# Substitutions in a nanobody designed against a Medicago truncatula protein

The target is a putative vesicle-associated membrane-protein-associated protein from Medicago truncatula, possibly a single domain of it.

Target sequence: MGEPVSVVKLKNQEDSLYLQIHPQELHFPFELKKQISISFQMSNKSDNYLAFKVKTTIPEKYCVRPNNGVVLPRSTCDIQVTMQAQKKAPPNMHCIDKFLIQSIVAKPGATTEDITSEMFFQDSGYKVEMCKLRVVYDAPPPNLPSPAQASEFDLLDIQAKDQISKLTMEINDGNEKNKKLQQELNIRKRMDKDECCIL

Starting nanobody, numbered sequentially along the chain: QVQLQESGGGLVQAGGSLRLSCAASGSSRPPIDMGWYRQAPGKLRELVAAIDAFGFPKYADSVKGRFTISRDNAKNTVYLQMNSLKAEDTAVYYCNAELATLYDRYDYWGQGTQVTVSS

Predicted complex (target, then binder):
């Protein structure tokens, strides 16, 4: 068994008779200095009303619409995820961000206004089902015309060397930068309420 | 500035138990991942257990069934319950936390706590 999350996602999708998630990874066509929006679908394959809540490991980076609600019996709901503009690419285009979708069987006729955060707590009395989604950055399409010079191997080597340099510098001065950034992050925490952030 | 403070190490007889704690201070949000690594003299640092922000754990094969990792996001604290300790578990145990912000990510390490298992 590899990562418990990857095995659980595959089995939870098949073992979950109610809510199916497609796709099972969030692929962003990554571009710098631009907000990027993608969508995924949640399909309710049951005759139940299914309440859901979407959480992310980094709320200030993503805007999710809707981030909670009800999927009607036998219905599909589209979720839009907008990633805030990024100033630089992560090392090796590797994203560590994750999303969690929680779902419960709600009462018949439930509406979004009936849904509270407390319903998704482990001690709520509801059976909370969970699906973890990872974020994958797709490389942007290449621009014309760099025909012979930039190969994928050269780009990967450059990224690896850049990662080593950045990690070294980060260790040396990260504490001071982190202090200042923590004071500047007053805008965070809206995703704890699962409300979408504003542009 | 994030600081990691380990506690709970010490000397214990084989077959015994210890509980390690690591509190992260100076962060306004829970780390994405927290975990424990260990290093015995002359050996490389190795992963023992990690747990993500949603509570999903993973373990090294050598400790599965004996060690349990958990976290309290309200306190930004990770715990490692170590049962059925063996001499091979003797090492310095380091807490690790990974944080991400809108633009950057950071990797933090504690100073380490000694665990010694005597026969």
């Amino acid at each position: 068994m590899g990562e418990p999350v990857s095995v659980v996602k595959l089995k939870n999708q098949e073992d979950s008779l109610y809510l199916q998630i497609h796709p099972q990874e969030l692929h962003f066509p990554f571009e710098l200095k631009k907000q990027i929006s993608i969508s995924f679908q949640m399909s309710n394959k049951s005759d139940n009303y299914l309440a859901f809540k979407v959480k992310t490991t980094i709320p200030e980076k993503y805007c999710v619409r809707p981030n909670n609600g009800v999927v009607l019996p036998r219905s599909t709901c589209d979720i839009q995820v907008t990633m805030q503009a990024q100033k630089k690419a992560p090392p090796n285009m590797h994203c560590i961000d994750k999303f969690l979708i929680q779902s419960i069987v709600a009462k018949p006729g439930a509406t979004t206004e009936d849904i509270t955060s407390e319903m998704f707590f482990q001690d709520s009395g509801y059976k909370v089902e969970m699906c973890k989604l990872r974020v994958v950055y797709d490389a942007p399409p290449p621009n014309l015309p760099s025909p012979a010079q930039a190969s994928e191997f050269d780009l990967l080597d450059i990224q690896a060397k850049d990662q080593i340099s950045k990690l070294t510098m980060e260790i040396n001065d990260g504490n001071e930068k982190n202090k200042k950034l923590q004071q500047e992050l007053n805008i965070r925490k809206r995703m704890d309420k699962d409300e979408c952030c504003i542009l | 500035q994030v600081q990691l403070q380990e506690s709970g190490g010490g000397l214990v007889q084989a077959g015994g138990s210890l509980r390690l704690s690591c509190a992260a201070s100076g962060s306004s949000r829970p780390p994405i991942d927290m975990g424990w690594y260990r290093q015995a003299p002359g050996k490389l640092r190795e992963l023992v257990a990690a747990i993500d922000a949603f509570g999903f754990p993973k373990y090294a094969d050598s400790v599965k069934g004996r060690f349990t990792i958990s976290r309290d996001n309200a306190k930004n604290t990770v715990y490692l319950q170590m049962n059925s300790l063996k001499a091979e578990d003797t090492a310095v145990y380091y807490c690790n936390a990974e944080l991400a912000t809108l633009y950057d990510r950071y990797d933090y390490w504690g100073q380490g706590t000694q665990v010694t298992v005597s026969s």

All structures and outcomes here come from computational prediction, and real binding may behave differently.

## 1. P57V, K58Y, E98N

Together, P57V, K58Y and E98N are likely to benefit binding relative to the starting design. In the binder's CDR2, neither Pro57 nor Lys58 makes a lasting contact. Val57 makes none either, but Tyr58 lays its ring against target Ile158. In CDR3, Glu98 rests on target Ile96, a contact that Asn98 gives up as the pose shifts.

A new hydrophobic contact and the removal of a charge beside a nonpolar side chain are both plausible gains, but their contributions cannot be separated. This mutant becomes the incumbent, the best design so far, on which further substitutions are made.

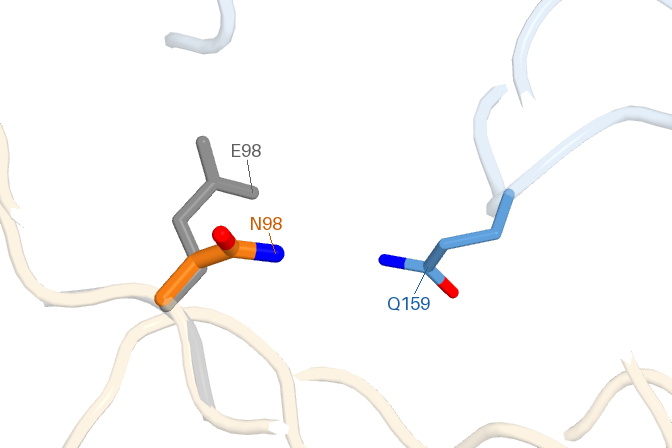
E98N near target Gln159, with the old binder laid onto the new pose; in close-ups the old side chain is gray, the new one orange and target residues blue. Throughout, dashed lines are the polar contacts of just the one model drawn; the discussion ignores those that don't recur across predictions.

## 2. R29Y, F56Y, D107T

The affinity of the R29Y, F56Y, D107T mutant is estimated to be far lower than the incumbent's. No reliable pose emerges, so only the old contacts can guide us. Binder Arg29, in CDR1, forms a salt bridge with Glu60 on a target helix, which tyrosine cannot reproduce. Phe56, in CDR2, lies against target Leu100 and Lys132, where an added hydroxyl might be awkward to bury. Asp107, in CDR3, has no regular partner.

The lost charge pair is a reasonable suspect, though any of the three could contribute. The incumbent stays.

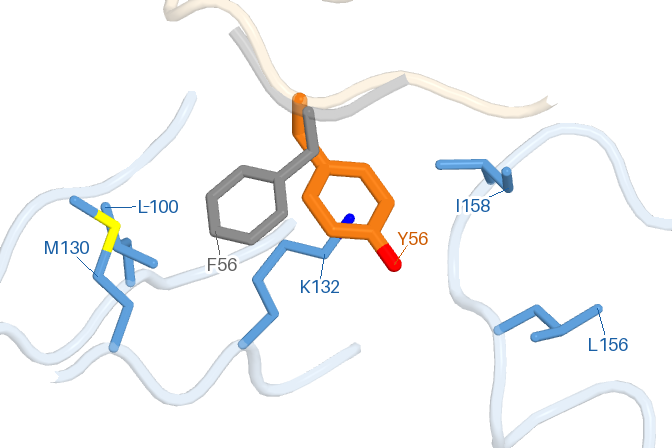
F56Y with target Leu100, Met130 and Lys132, the mutant laid onto the earlier design's pose.

## 3. V57P, Y58K, R105E

With V57P, Y58K and R105E applied, binding is predicted to be greatly reduced. The first two restore the starting residues and remove the contact with target Ile158. In CDR3, binder Arg105 donates a hydrogen bond to the backbone of target His94 and leans on Ile96. Glu105 still touches Ile96, but it loses the hydrogen bond and brings a negative charge close to target Asp97.

Repulsion there may explain part of the loss, alongside the reversions. The shifted pose gains a salt bridge from binder Asp33 to target Lys98, which is not enough to displace the incumbent.

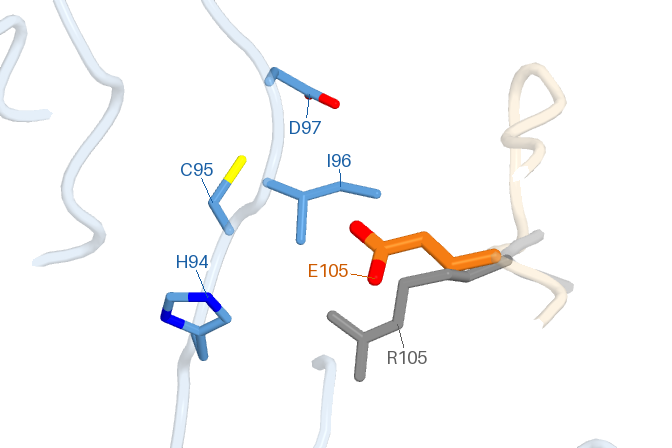
R105E with target His94, Cys95, Ile96 and Asp97, the old binder laid onto the new pose.

## 4. Y58E

In the Y58E mutant, predicted recognition of the target is about intact. Binder Tyr58 loses its packing against target Ile158, and Glu58 finds no replacement partner. The pose shifts, and the salt bridge between binder Asp33 and target Lys98 appears again.

Either the tyrosine contact is worth little or the new bridge offsets its loss. With no clear gain, Tyr58 is retained.

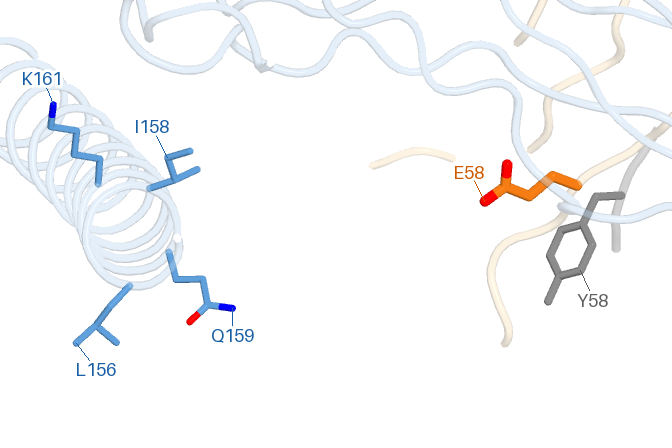
Y58E with target Leu156, Ile158, Gln159 and Lys161.

## 5. Y58E, Y103K, D107E

The combination of Y58E, Y103K and D107E is likely to be highly detrimental to binding. Binder Tyr103, in CDR3, lies along Lys87 in a target loop, whereas Lys103 holds no contact. Position 58 again loses target Ile158, and position 107 has no partner as either acid. As the pose moves, binder Ala100 also leaves target Ile58.

Since Y58E alone is tolerated, suspicion falls on the other substitutions or on the combination. An aromatic ring can pack against a lysine's long chain, while a second lysine may be repelled. None of these changes is kept.

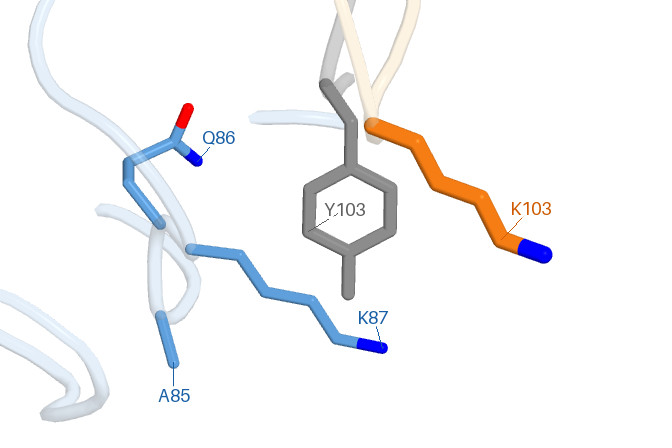
Y103K with target Ala85, Gln86 and Lys87.

## 6. R29H, D104S, Y106W

Estimated affinity for the R29H, D104S, Y106W mutant falls far below the incumbent's. Binder His29, shorter than arginine and mostly uncharged, only grazes target Glu60. In CDR3, Ser104 loses the salt bridge that Asp104 makes with target Lys88. Neither Tyr106 nor Trp106 engages the target consistently.

The pose shifts, and both charge pairs disappear with nothing in return. That is a plausible cause, although this mutant cannot say which matters more. The incumbent is unchanged.

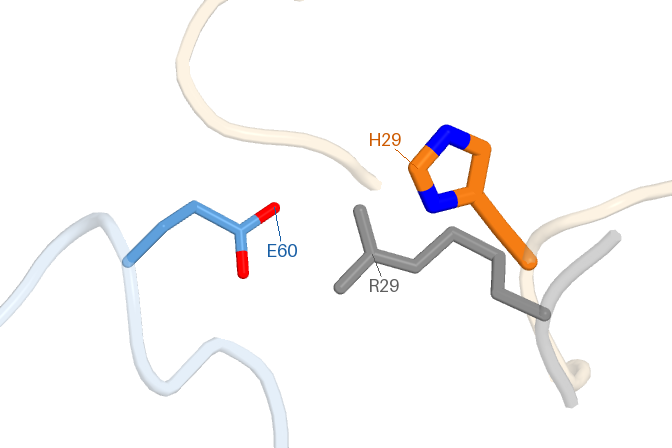
R29H with target Glu60, the old binder laid onto the new pose.

## 7. D33Y

With D33Y applied, binding is presumably reduced. Binder Asp33, in CDR1, has no stable contact in the incumbent, while Tyr33 packs against target Phe153 and Ile158. In the shifted pose, binder Phe56, Tyr58 and Asp107 also pick up target Ser151, Leu155 and Lys161, respectively, but binder Ala100 loses target Ile58.

Added contacts need not improve a design. Perhaps engaging this C-terminal stretch disturbs the fit of CDR3, though the contacts do not settle the cause. Asp33 stays.

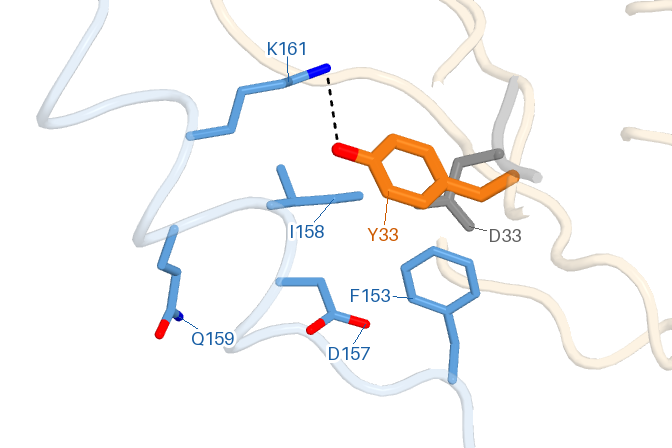
D33Y with target Phe153, Asp157, Ile158, Gln159 and Lys161.

## 8. D33V, Y103R, R105E

In the D33V, Y103R, R105E mutant, modelled recognition is much poorer. The complex cannot be placed with confidence. In the incumbent, binder Asp33 is unpaired, Tyr103 rests on target Lys87, and Arg105 contacts target Ile96 and the His94 backbone.

If that pose held, Arg103 would face a positive lysine and Glu105 would approach the negative target Asp97. These possible charge conflicts echo mutants 5 and 3, but neither has been isolated, and Val33 may also contribute. The mutant is set aside.

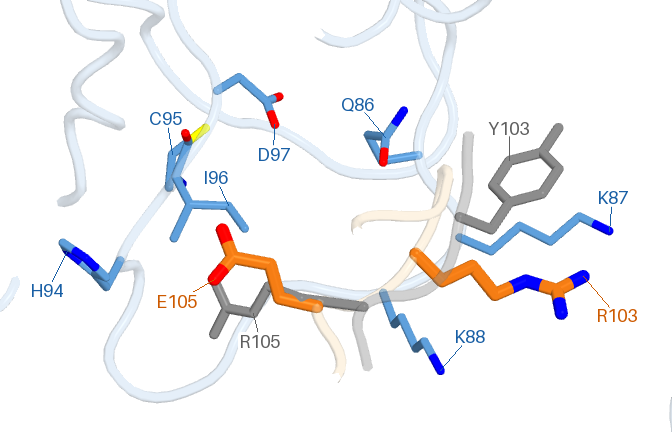
R105E and Y103R with target Gln86, Lys87, Lys88, His94, Ile96 and Asp97, the mutant laid onto the earlier design's pose.

## 9. A53I

A53I is likely to be beneficial for binding. Binder Ala53, in CDR2, makes no persistent contact, and the larger Ile53 just brushes target Thr57. The pose adjusts, and binder Asp33 forms its salt bridge with target Lys98.

So light a touch hardly explains the gain. The branched side chain may help seat CDR2, and the bridge may contribute, although it also appears in mutants 3 and 4 without a net benefit. This mutant becomes the incumbent, carrying Ile53 forward.

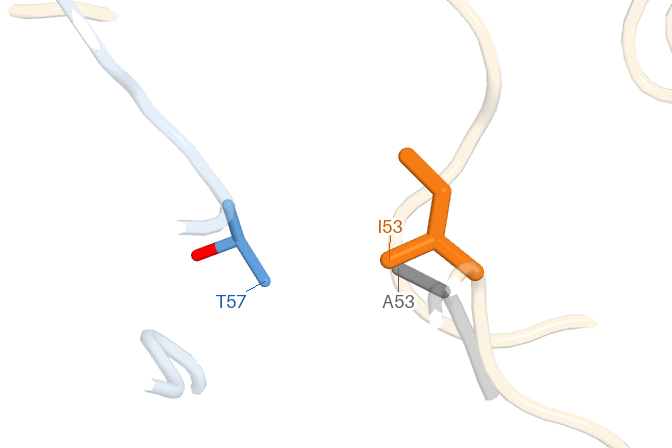
A53I with target Thr57, the old binder laid onto the new pose.

## 10. F54D

The F54D mutant's affinity is estimated to be far lower than the incumbent's. Binder Phe54, in CDR2, sits against target Lys55, Thr56, Thr57, Lys98, Phe99, Leu100 and Lys132, a patch formed largely by strands. With Asp54, no dependable pose is found.

The nearby lysines might seem to invite an acid. However, their chains are nonpolar below the charged tips, and together with the hydrophobic residues they probably form a bed for the ring. Aspartate would leave that space unfilled and be costly to strip of water. Phe54 stays.

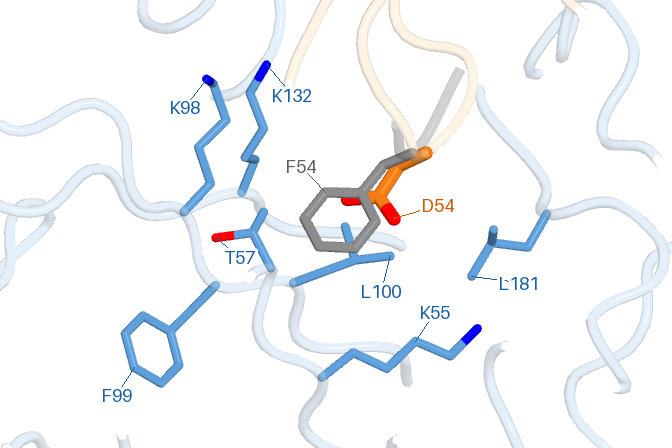
F54D with target Lys55, Thr57, Lys98, Phe99, Leu100 and Lys132, the mutant laid onto the earlier design's pose.

## 11. Y103H

With Y103H applied, binding is expected to be roughly maintained. Although the pose shifts, binder His103 packs against target Lys87 as Tyr103 does.

This suggests that a flat, largely neutral ring is sufficient and the tyrosine hydroxyl is dispensable. It also fits the idea that lysine and arginine are poorly suited here. The incumbent keeps Tyr103.

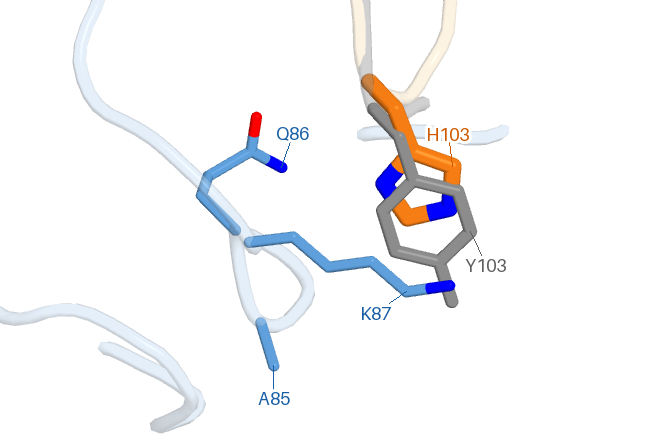
Y103H with target Ala85, Gln86 and Lys87.

## 12. T101M

In the T101M mutant, recognition is predicted to be poorer. Binder Thr101, in CDR3, lightly touches target Ile58 and Lys61. Met101 keeps only the faint contact with Ile58, and the pose shifts.

Such marginal contacts explain little. A compact, branched threonine may support the loop's shape better than a long, flexible methionine. Thr101 is retained.

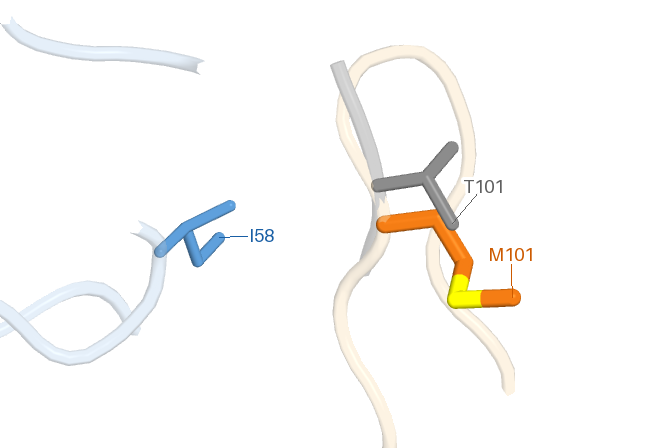
T101M with target Ile58.

## 13. R29F

R29F is likely to be strongly detrimental to binding. The salt bridge from binder Arg29 to target Glu60 disappears, Phe29 finds no lasting partner, and the nanobody adopts a different pose.

Here position 29 changes alone. The result suggests that the charge pair helps fix the binder's orientation, and it is consistent with the large losses in the mutants carrying Tyr29 or His29. Arg29 stays.

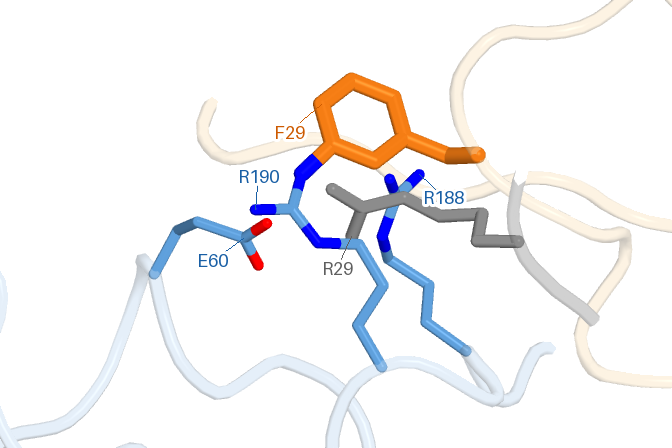
R29F with target Glu60, Arg188 and Arg190, the old binder laid onto the new pose.

## 14. I32M, F54I, A100V

Affinity is estimated to drop far below the incumbent's with I32M, F54I and A100V. No trustworthy pose results. In the incumbent, binder Ile32 in CDR1 fits against target Thr57, Ile58 and Ile96, Ala100 in CDR3 shares those isoleucines, and Phe54 fills the patch around target Phe99 and Leu100.

All three replacements are hydrophobic, so shape is the likelier problem. Methionine lacks isoleucine's branch, isoleucine lacks a broad ring face, and valine needs more room than alanine. The blame cannot be divided, and none is kept.

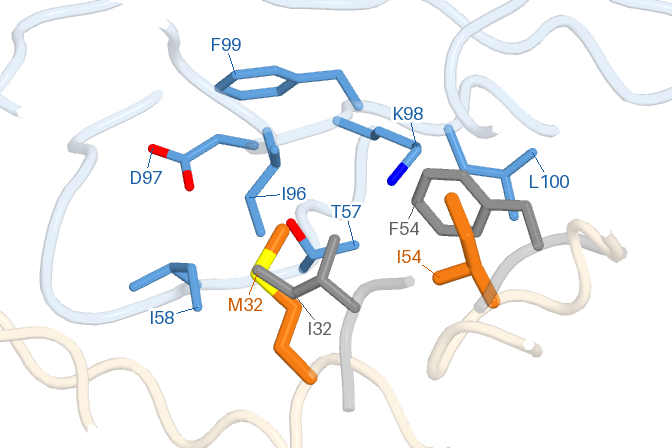
F54I and I32M with target Thr57, Ile58, Ile96, Lys98, Phe99 and Leu100.

## 15. R105Q

With R105Q applied, predicted binding is enhanced. Binder Gln105 preserves arginine's hydrogen bond to the target His94 backbone and its packing on Ile96, and adds a hydrogen bond to the Ile96 backbone. The pose shifts: binder Asp33 meets target Ser6, and framework Tyr37 hydrogen-bonds to the backbone of target Glu3 and Val5, while binder Phe54 loses target Thr56.

A neutral amide can both donate and accept hydrogen bonds, which probably suits this loop backbone. Unlike the similarly sized glutamate, it brings no negative charge near target Asp97. The new N-terminal contacts may help too. This mutant becomes the incumbent.

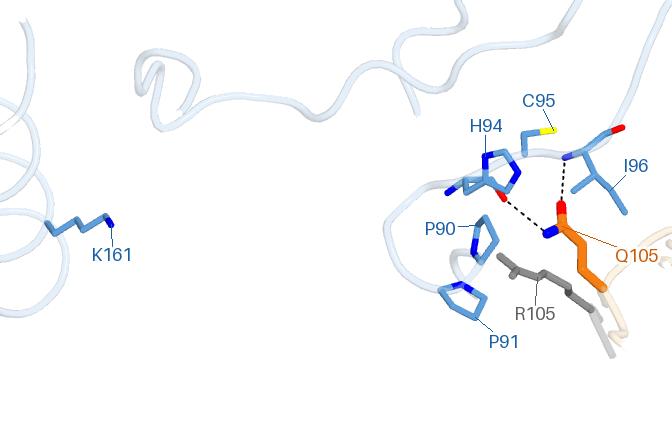
R105Q with target Pro90, His94, Cys95 and Ile96.

## 16. I51W

In the I51W mutant, recognition is expected to be poorer. Binder Ile51, in CDR2, only skims target Leu10, and Trp51 makes no sustained contact. In the shifted pose, binder Tyr37 gains target Ile158 and Phe54 regains target Thr56. However, binder Ile32 loses target Ile58, and binder Asp33 loses both target Ser6 and its bridge to Lys98.

The bulky ring probably acts indirectly, disturbing how neighbouring CDR1 meets the target. Ile51 stays.

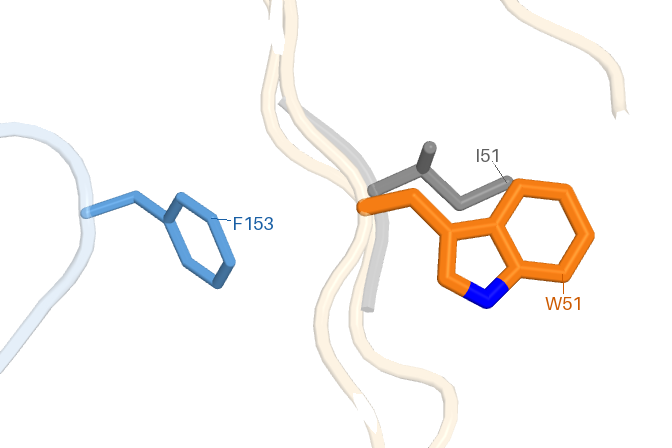
I51W with target Phe153, the old binder laid onto the new pose.

## The final design and what the target favors

The best design overall is mutant 15, which carries A53I, P57V, K58Y, E98N and R105Q. It is predicted to bind far better than the starting nanobody, and its interface is modelled with confidence.

Final sequence: QVQLQESGGGLVQAGGSLRLSCAASGSSRPPIDMGWYRQAPGKLRELVAAIDIFGFVYYADSVKGRFTISRDNAKNTVYLQMNSLKAEDTAVYYCNANLATLYDQYDYWGQGTQVTVSS

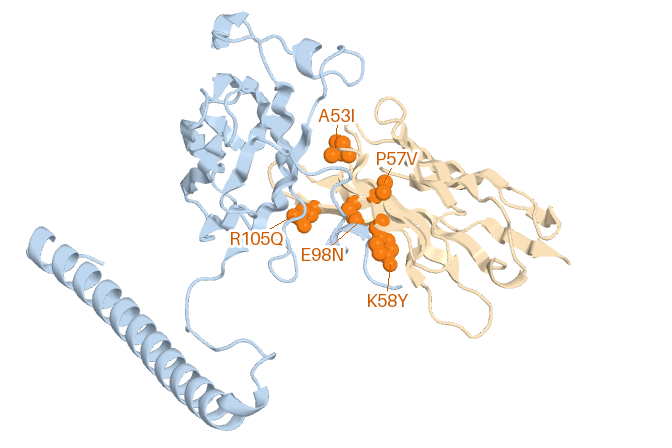
The whole final complex, with the target pale blue, the binder pale orange and the side chains that differ from the start as orange spheres.

The predictions most clearly favor keeping binder Phe54, whose ring covers the patch around target Phe99 and Leu100, and binder Arg29, whose positive charge pairs with target Glu60. Gln105 is favored as a neutral partner for the backbone of target His94 and Ile96. Isoleucine is preferred to alanine at binder position 53, threonine to methionine at 101, and either tyrosine or histidine serves at 103 beside target Lys87.

Other features rest on modelled contacts more than on isolated tests. Binder Asp33, Asp52 and Asp104 pair with target Lys98, Lys132 and Lys88, respectively. Binder Ile32 and Ala100 fit against target Ile58 and Ile96, Phe56 adjoins target Leu100, and Leu102 lies against target Glu60, Lys61 and Gln84. The target's N-terminal segment also meets the binder's framework and loops, with binder Asn98 now hydrogen-bonded to target Ser6, Val57 to the backbone of target Lys11, and Tyr58 resting on target Val8.

The predictions disfavor removing the charge at binder position 29, putting an acid at 54, and adding bulky rings at 33 or 51. On evidence from combined substitutions only, they also argue against a positive residue at 103, a negative one at 105, and reshaping several hydrophobic contacts at once.